Shaping a minibinder against a DUF4426 protein

The target is a DUF4426 domain-containing protein from a Betaproteobacteria bacterium: MSVRAFLLAALLTLLASAETPSRAHTMNVGQITLKVVDRRVFVALTVHSSIFASANATGIAAQIERNIMVSDGVQTRALSGILVSQDDDAHRHEGGPVLLIVGVALFDRAPDLLELAVTPDFLRRTGPLAAIATRSAGSGQVERRTASITPTRPRQRLLGAKP

The starting binder has 73 residues: MRPRIVIAFVELPDGSVRAEEVPPEDFRPDADGEYRLSARGLVSSTDDPSVYVLYRYDDDPSVFHVERVPVVR

Folding the sequences together gives this model.
Amino acid sequence: MSVRAFLLAALLTLLASAETPSRAHTMNVGQITLKVVDRRVFVALTVHSSIFASANATGIAAQIERNIMVSDGVQTRALSGILVSQDDDAHRHEGGPVLLIVGVALFDRAPDLLELAVTPDFLRRTGPLAAIATRSAGSGQVERRTASITPTRPRQRLLGAKP
Amino acid sequence: MRPRIVIAFVELPDGSVRAEEVPPEDFRPDADGEYRLSARGLVSSTDDPSVYVLYRYDDDPSVFHVERVPVVR
């Protein structure tokens, strides 16, 4: 099988899954997922534990609260209900143990617009974050957007953005 | 058959949120396909709390599901 035939087959496999949620094969480290459910934005972050040095769960939650903000264009919210969980599947993660960190941003009403902001200092520790934001449209379709969050572009509109 | 990670978010009467990890064996759909969560270990008010469950299956680890879940006493 030629390299071109292999690349074409890989592309066709990707296109065949275009209607499904994005599938990162075994690598979801450096990913931040936001799911909008009514007035709530649920956030899941996967990062290596080493970015927090030796902080305990409380210290990690405090860093997350300080460094990640979600906005609907009117209100800006830090995450509430932050919980730090370990990903037991460590042998599939180059670079060491991985944490799953979750929380929720509560707005007064369902956001029309969604913006994610992460401090540049935190991003220098995590590296770029692959942001994935989703919400269900009224038609039953799922709105899905992705963006890379970097120290030079630490604030990005993810859903409902208008110029 | 069972999600790998299950996290319950409980919204308290004072507007704060508490999250806790739930054993995956305690989070199964019933015969109708509806998920329920036991009140075991959850803080409840005089009103029913709003409980949302975030969960992930091993076969699609990049996708997190979130559902509002009734609490059963």

The site lies across the target's strands, where Phe42, Leu83, Leu100 and Val102 offer a hydrophobic surface. Around them sit the target's Arg40, a loop at Thr26 to Asn28, and an acidic loop at Asp87 to Asp89. Every structure here is predicted, and every outcome comes from comparing modelled interfaces, with nothing measured. Each mutant is judged against the template, the best design so far. Swaps are always in the binder, and the partners they touch are always the target's.

1. The binder's loop residue Ser62 only grazes Asn28, Gln31 and Thr33. After S62N, how well does it bind? Probably better, the prediction says. Asn62 rests against Met27 and Asn28, hydrogen bonds to the side chain and backbone of Asn28, and bonds through its own backbone to Gln31. The longer amide seems to reach partners that serine cannot. S62N joins the template.

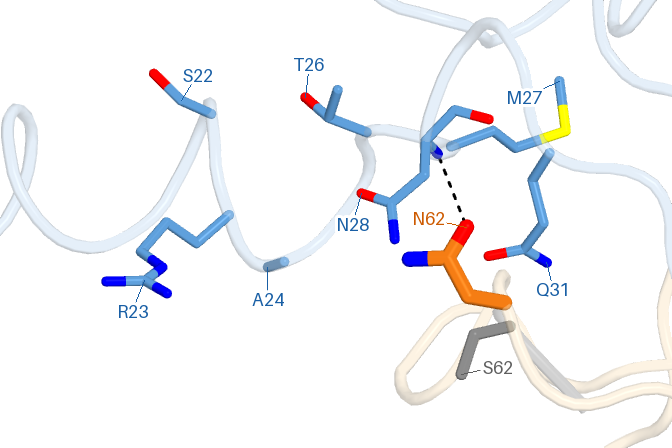
S62N beside target Met27, Asn28 and Gln31, with the old side chain gray, the new one orange and target residues blue. Each close-up shows one of several predicted models, with close polar atoms joined by dashes; the text counts only contacts that most of the models share.

2. On strand 2, Glu20 brushes Leu83, while on strand 5, Leu54 presses against Val102. Does E20R+L54K help or hurt? It hurts predicted binding badly. Arg20 remains peripheral, and Lys54 only skims Val102 and its neighbours. A charge facing hydrophobic surface is the likely problem, though the swaps are not separated.

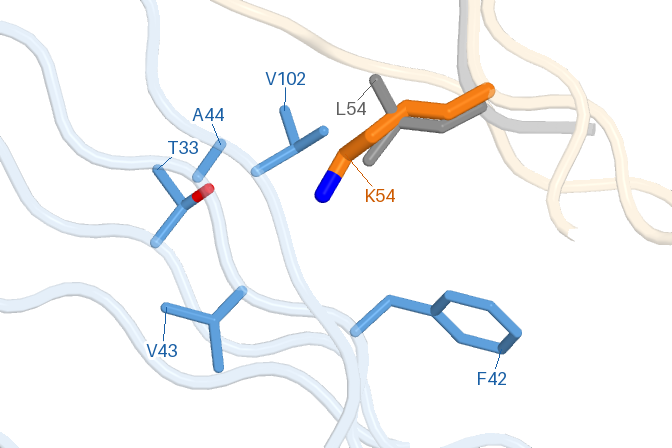
L54K near target Phe42, Ala44 and Val102.

3. Should we expect L54A alone, trimming the leucine that meets Val102, to boost binding? No, expect a decline. Ala54 has no stable contact, and the binder's Phe9 and Phe64 lose Val104 and Leu100 respectively. Leucine's bulk may support the packing around it.

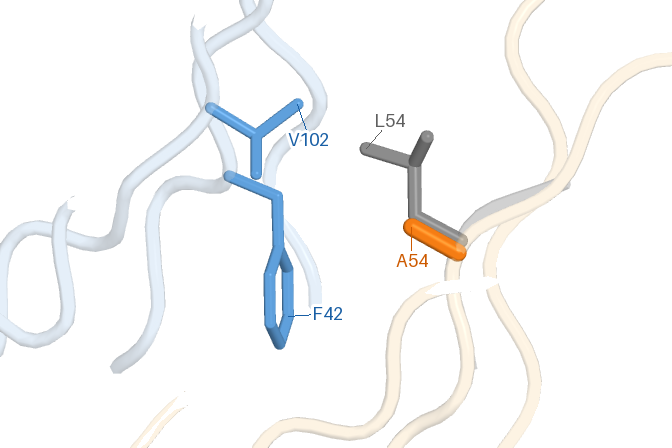
L54A opposite target Phe42 and Val102.

4. Glu11 on strand 1 forms a salt bridge with Arg40, and Ala19 on strand 2 just reaches Gly81 and Leu83. If we make E11Q+A19I, do we lose affinity? Yes, predicted affinity falls steeply. Gln11 keeps only a hydrogen bond to Arg40. Ile19 settles onto Gly81 and Leu83, but the binder's Val17 loses Leu106. The missing charge pair, crowding or both could be responsible.

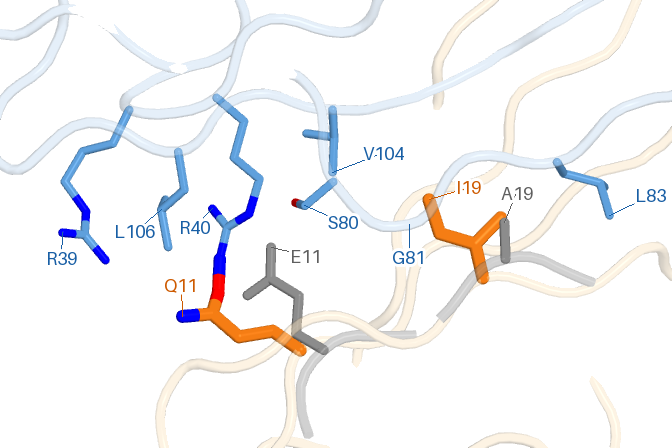
E11Q+A19I with target Arg40, Gly81 and Leu83.

5. Ala19 makes little contact, while its strand neighbour Glu21 hydrogen bonds to Ser85. How well does A19N+E21Y bind? Far less well, by the prediction. Asn19 lies against Gly81 and Leu83 and bonds to the backbone of Gly81 and Ile82, but Tyr21 finds no lasting partner. Perhaps the Ser85 bond matters, or position 19 needs to stay small.

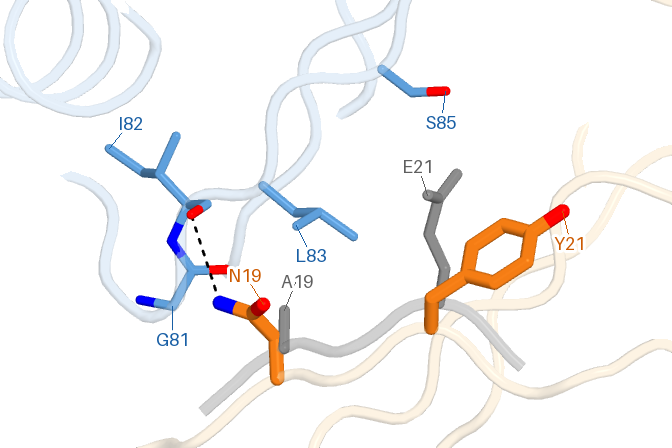
A19N+E21Y alongside target Gly81, Ile82, Leu83 and Ser85.

6. On strand 1, Arg4 grazes Asp89, and Ile7 sits against Leu83 and Val102. Does R4N+I7Q help or hurt? The modelled interface suffers greatly. Asn4 makes no steady contact, while Gln7 keeps both partners and adds a hydrogen bond to Ser85. That bond may not repay burying a polar amide, and losing a positive charge near Asp89 could add to the cost.

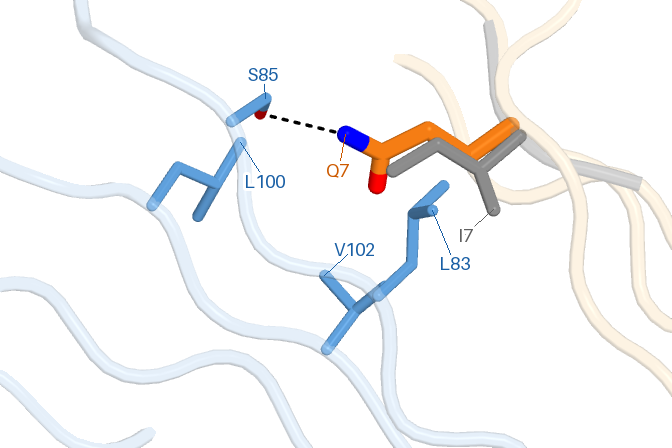
I7Q among target Leu83, Ser85 and Val102.

7. Pro61, in a loop, leans on His25 and Thr26, and Val66 on strand 6 meets Lys35, Val37 and Phe42. Should we expect a boost from P61Y+V66N? No, expect a large decline. Tyr61 scarcely reaches Asn28 and Gln31, and Asn66 retains only Lys35. The mutant plausibly gives up both loop stiffness and hydrophobic packing.

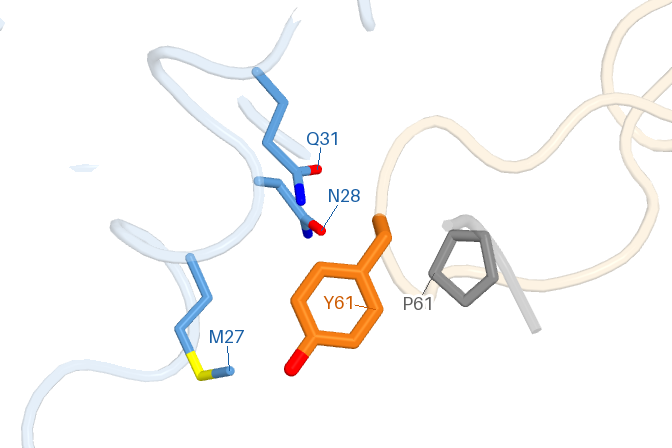
P61Y near target Met27, Asn28 and Gln31, with the old binder laid onto the new pose.

8. Ile7 covers Leu83 and Val102, and Asn62 holds Met27, Asn28 and Gln31. Does I7L+N62Q cost affinity? Yes, computed affinity falls. Leu7 keeps the same partners, whereas Gln62 loses Met27 and both hydrogen bonds to Asn28. One extra methylene probably misplaces the amide, although leucine's different branching may also count.

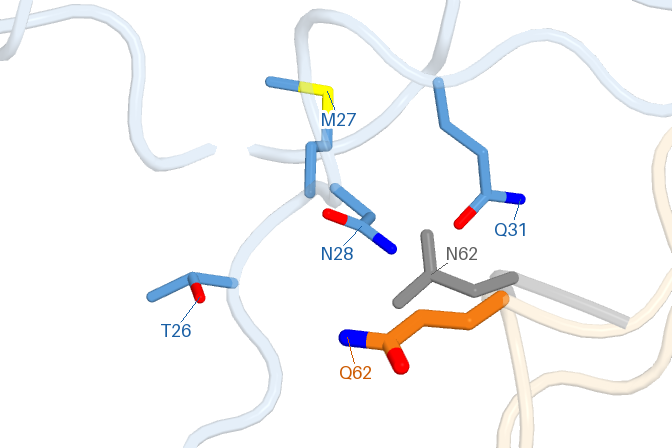
N62Q beside target Met27, Asn28 and Gln31.

9. Val17 on strand 2 touches Val104 and Leu106, and Pro61 touches His25 and Thr26. After V17W+P61V, how does binding fare? It is predicted to be much weaker. Trp17 trades Leu106 for Arg40, Val61 merely brushes Ala24 and Met27, and the binder's Phe9 loses Val104. The indole may be too bulky, and the loop may miss its proline.

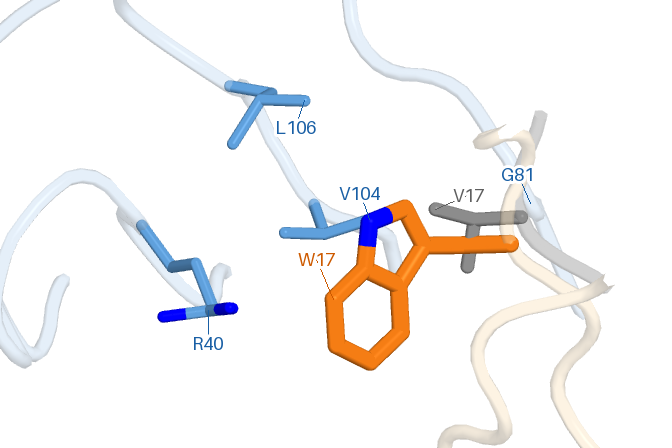
V17W with target Arg40, Val104 and Leu106.

10. Take Pro61 again, on His25 and Thr26, and Val66, on Lys35, Val37 and Phe42. Does P61W+V66K help or hurt? It hurts severely in the prediction. The binder shifts, placing Trp61 on Thr33, Ala44 and Leu100, with a backbone bond to Lys35. Lys66 loses contact, and the binder's Val63 inherits its former partners. A large ring seeking room, or a lysine repelled by the target's Lys35, could drive the slip.

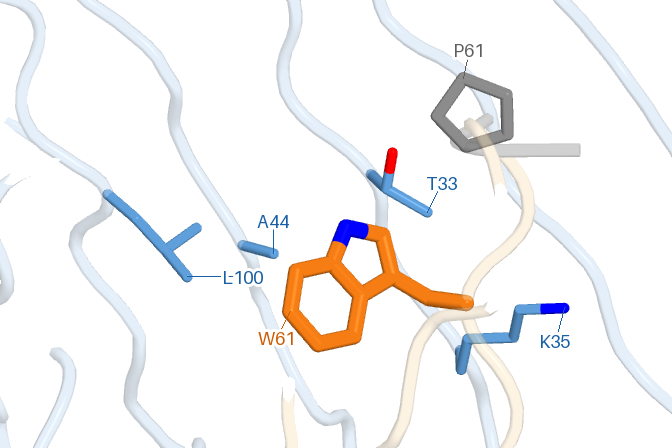
P61W near target Thr33, Lys35, Ala44 and Leu100, with the old binder laid onto the new pose.

11. On strand 2, Gly15 and Glu20 lightly touch Leu106 and Leu83 respectively. Should G15R+E20V boost binding? No, expect little change. Val20 stays marginal. Arg15 forms a salt bridge with Asp108 but also lies against Arg39, so attraction and repulsion may cancel. The template stays as it is.

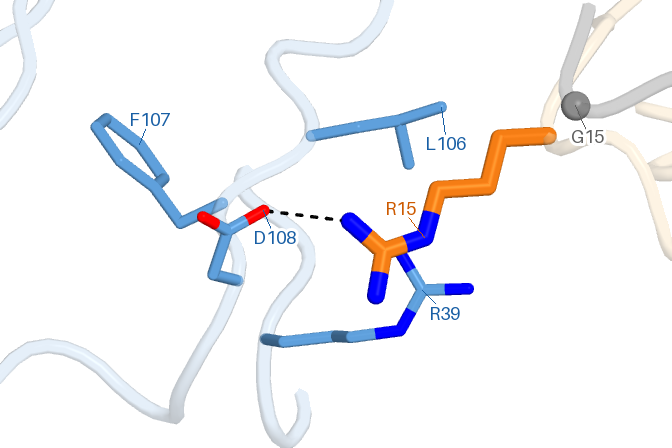
G15R near target Arg39, Leu106 and Asp108.

12. Glu21 bonds to Ser85, while Tyr52 on strand 5 covers Val37, Arg40 and Phe42 and hydrogen bonds to Arg40. If we make E21R+Y52D, do we lose affinity? No, we are predicted to gain it. Arg21 keeps Ser85, adding a bond to the backbone of Gln86 and a salt bridge with Asp88. Asp52 pairs with Arg40 and still touches Phe42. Both charges appear to suit their surroundings, though neither can take sole credit. Both enter the template.

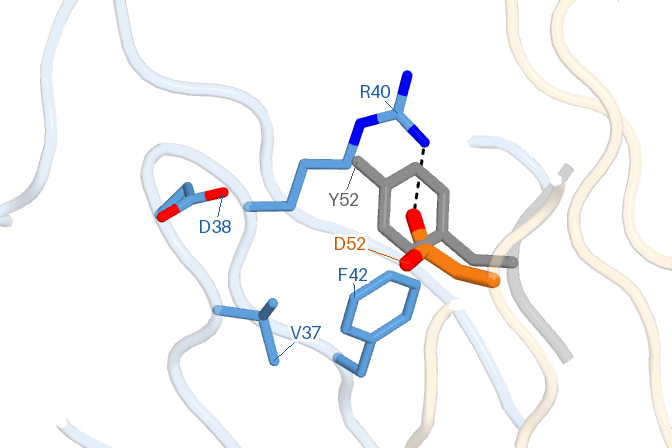
Y52D facing target Val37, Arg40 and Phe42.

13. Arg21 now engages Ser85, Gln86 and Asp88, and Asp52 engages Arg40 and Phe42. How well does R21G+D52E bind? Less well than before, we predict. Glu52 preserves the contacts of aspartate, but Gly21 only grazes Leu83. Losing arginine's polar network is the likelier cause, and glycine may also loosen the strand.

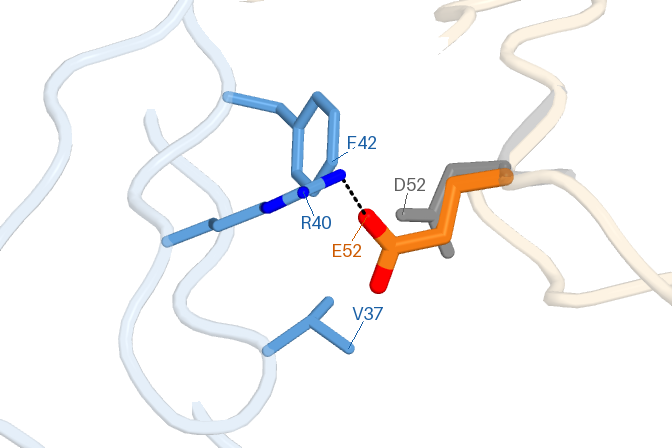
D52E beside target Val37, Arg40 and Phe42.

14. Leu54 meets Val102, and the loop residue Phe64 rests on Ala44 and Leu100, its backbone bonded to Lys35. Does L54Q+F64L help or hurt? It does heavy damage to predicted binding. The mutant cannot be placed reliably, so contacts offer no explanation. A polar residue at 54 and a smaller one at 64 might weaken the hydrophobic face.

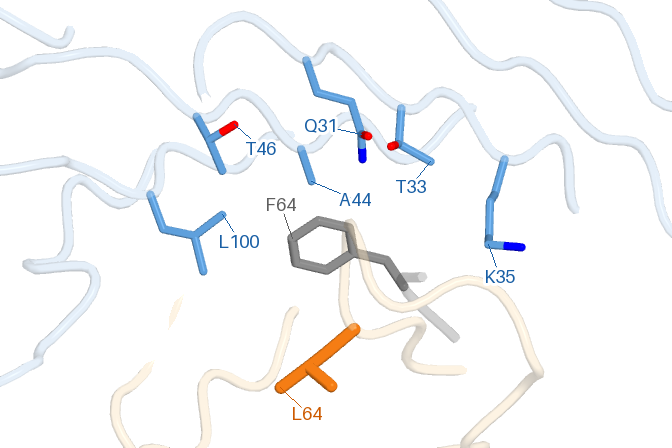
F64L near target Lys35, Ala44 and Leu100, with the mutant laid onto the earlier design's pose.

15. Asp52 pairs with Arg40 and touches Phe42, while Asp58, in a loop, has no regular partner. Should we expect D52W+D58E to boost binding? Yes, a boost is predicted. Trp52 spreads over Val37, Arg40 and Phe42, Glu58 just reaches Asp89, and the binder's Val17 regains Gly81. Broad aromatic packing may outweigh the lost salt bridge, though Glu58 could contribute. Both swaps are carried forward.

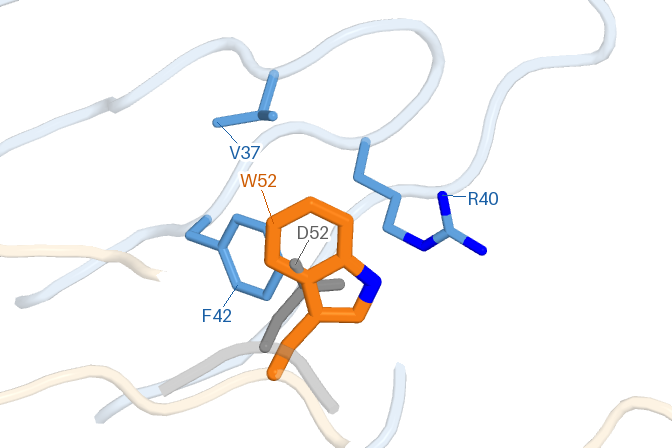
D52W with target Val37, Arg40 and Phe42.

16. Phe9 on strand 1 nestles among Phe42, Val102, Gly103 and Val104. If we make F9K, do we lose affinity? Yes, modelled affinity drops. Lys9 keeps the first three partners and bonds to the backbone of Gly81, but loses Val104, and the binder's Pro61 and Asn62 also shed contacts. A flexible, charged chain seems a poor substitute for a ring here.

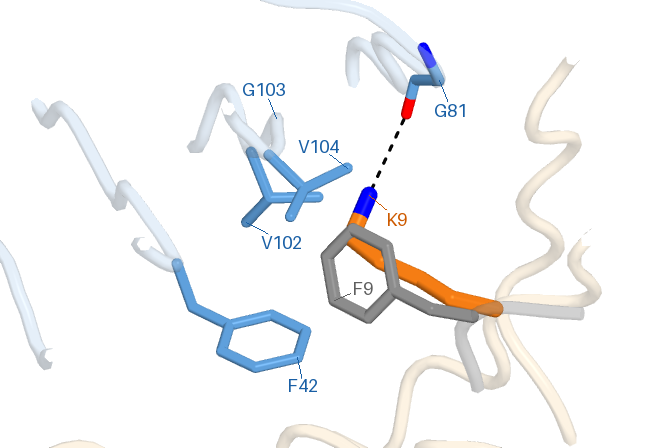
F9K among target Phe42, Gly81, Val102 and Val104.

17. Glu20 skims Leu83, while Phe64 covers Thr33, Ala44 and Leu100 and makes a backbone bond to Lys35. Does E20I+F64P help or hurt? It hurts computed binding. Ile20 remains peripheral, and Pro64 keeps only Thr33. Proline lacks both the aromatic ring and a backbone NH, which probably explains the loss.

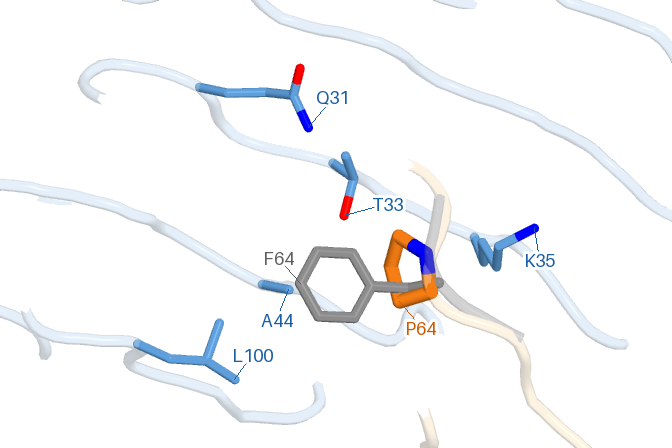
F64P near target Thr33, Lys35, Ala44 and Leu100.

The best design is mutant 15, which carries E21R+Y52W+D58E+S62N relative to the start and is predicted to bind far better, with a confidently modelled interface: MRPRIVIAFVELPDGSVRAERVPPEDFRPDADGEYRLSARGLVSSTDDPSVWVLYRYEDDPNVFHVERVPVVR

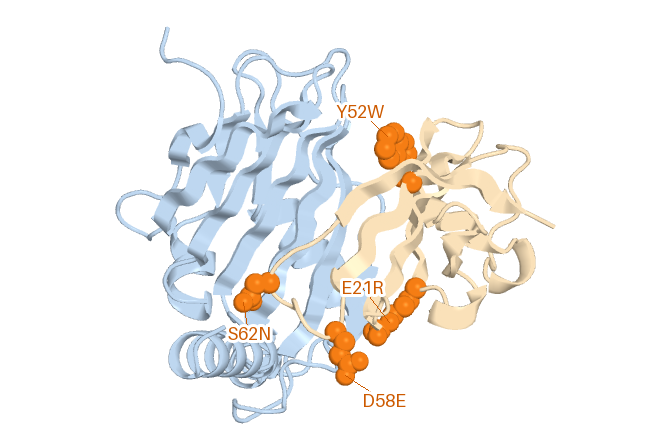
The final complex, with the target pale blue, the binder pale orange and side chains that differ from the start as orange spheres.

So what does this target want? The predictions favor a hydrophobic centre built from the binder's Ile7, Phe9, Val17, Phe64 and Val66, supported by Leu54, with Trp52 covering the target's Val37, Arg40 and Phe42. At the rim they favor complementary charges: the binder's Glu11 opposite Arg40, and its Arg4, Arg21 and Arg56 opposite the acidic loop. In the binder's own loop, they favor proline at 61 and the short amide of asparagine at 62. They argue against polar or charged side chains in the centre and against shrinking Leu54. More tentatively, since those swaps come in pairs, they discourage extra bulk at binder positions 17, 19 and 61.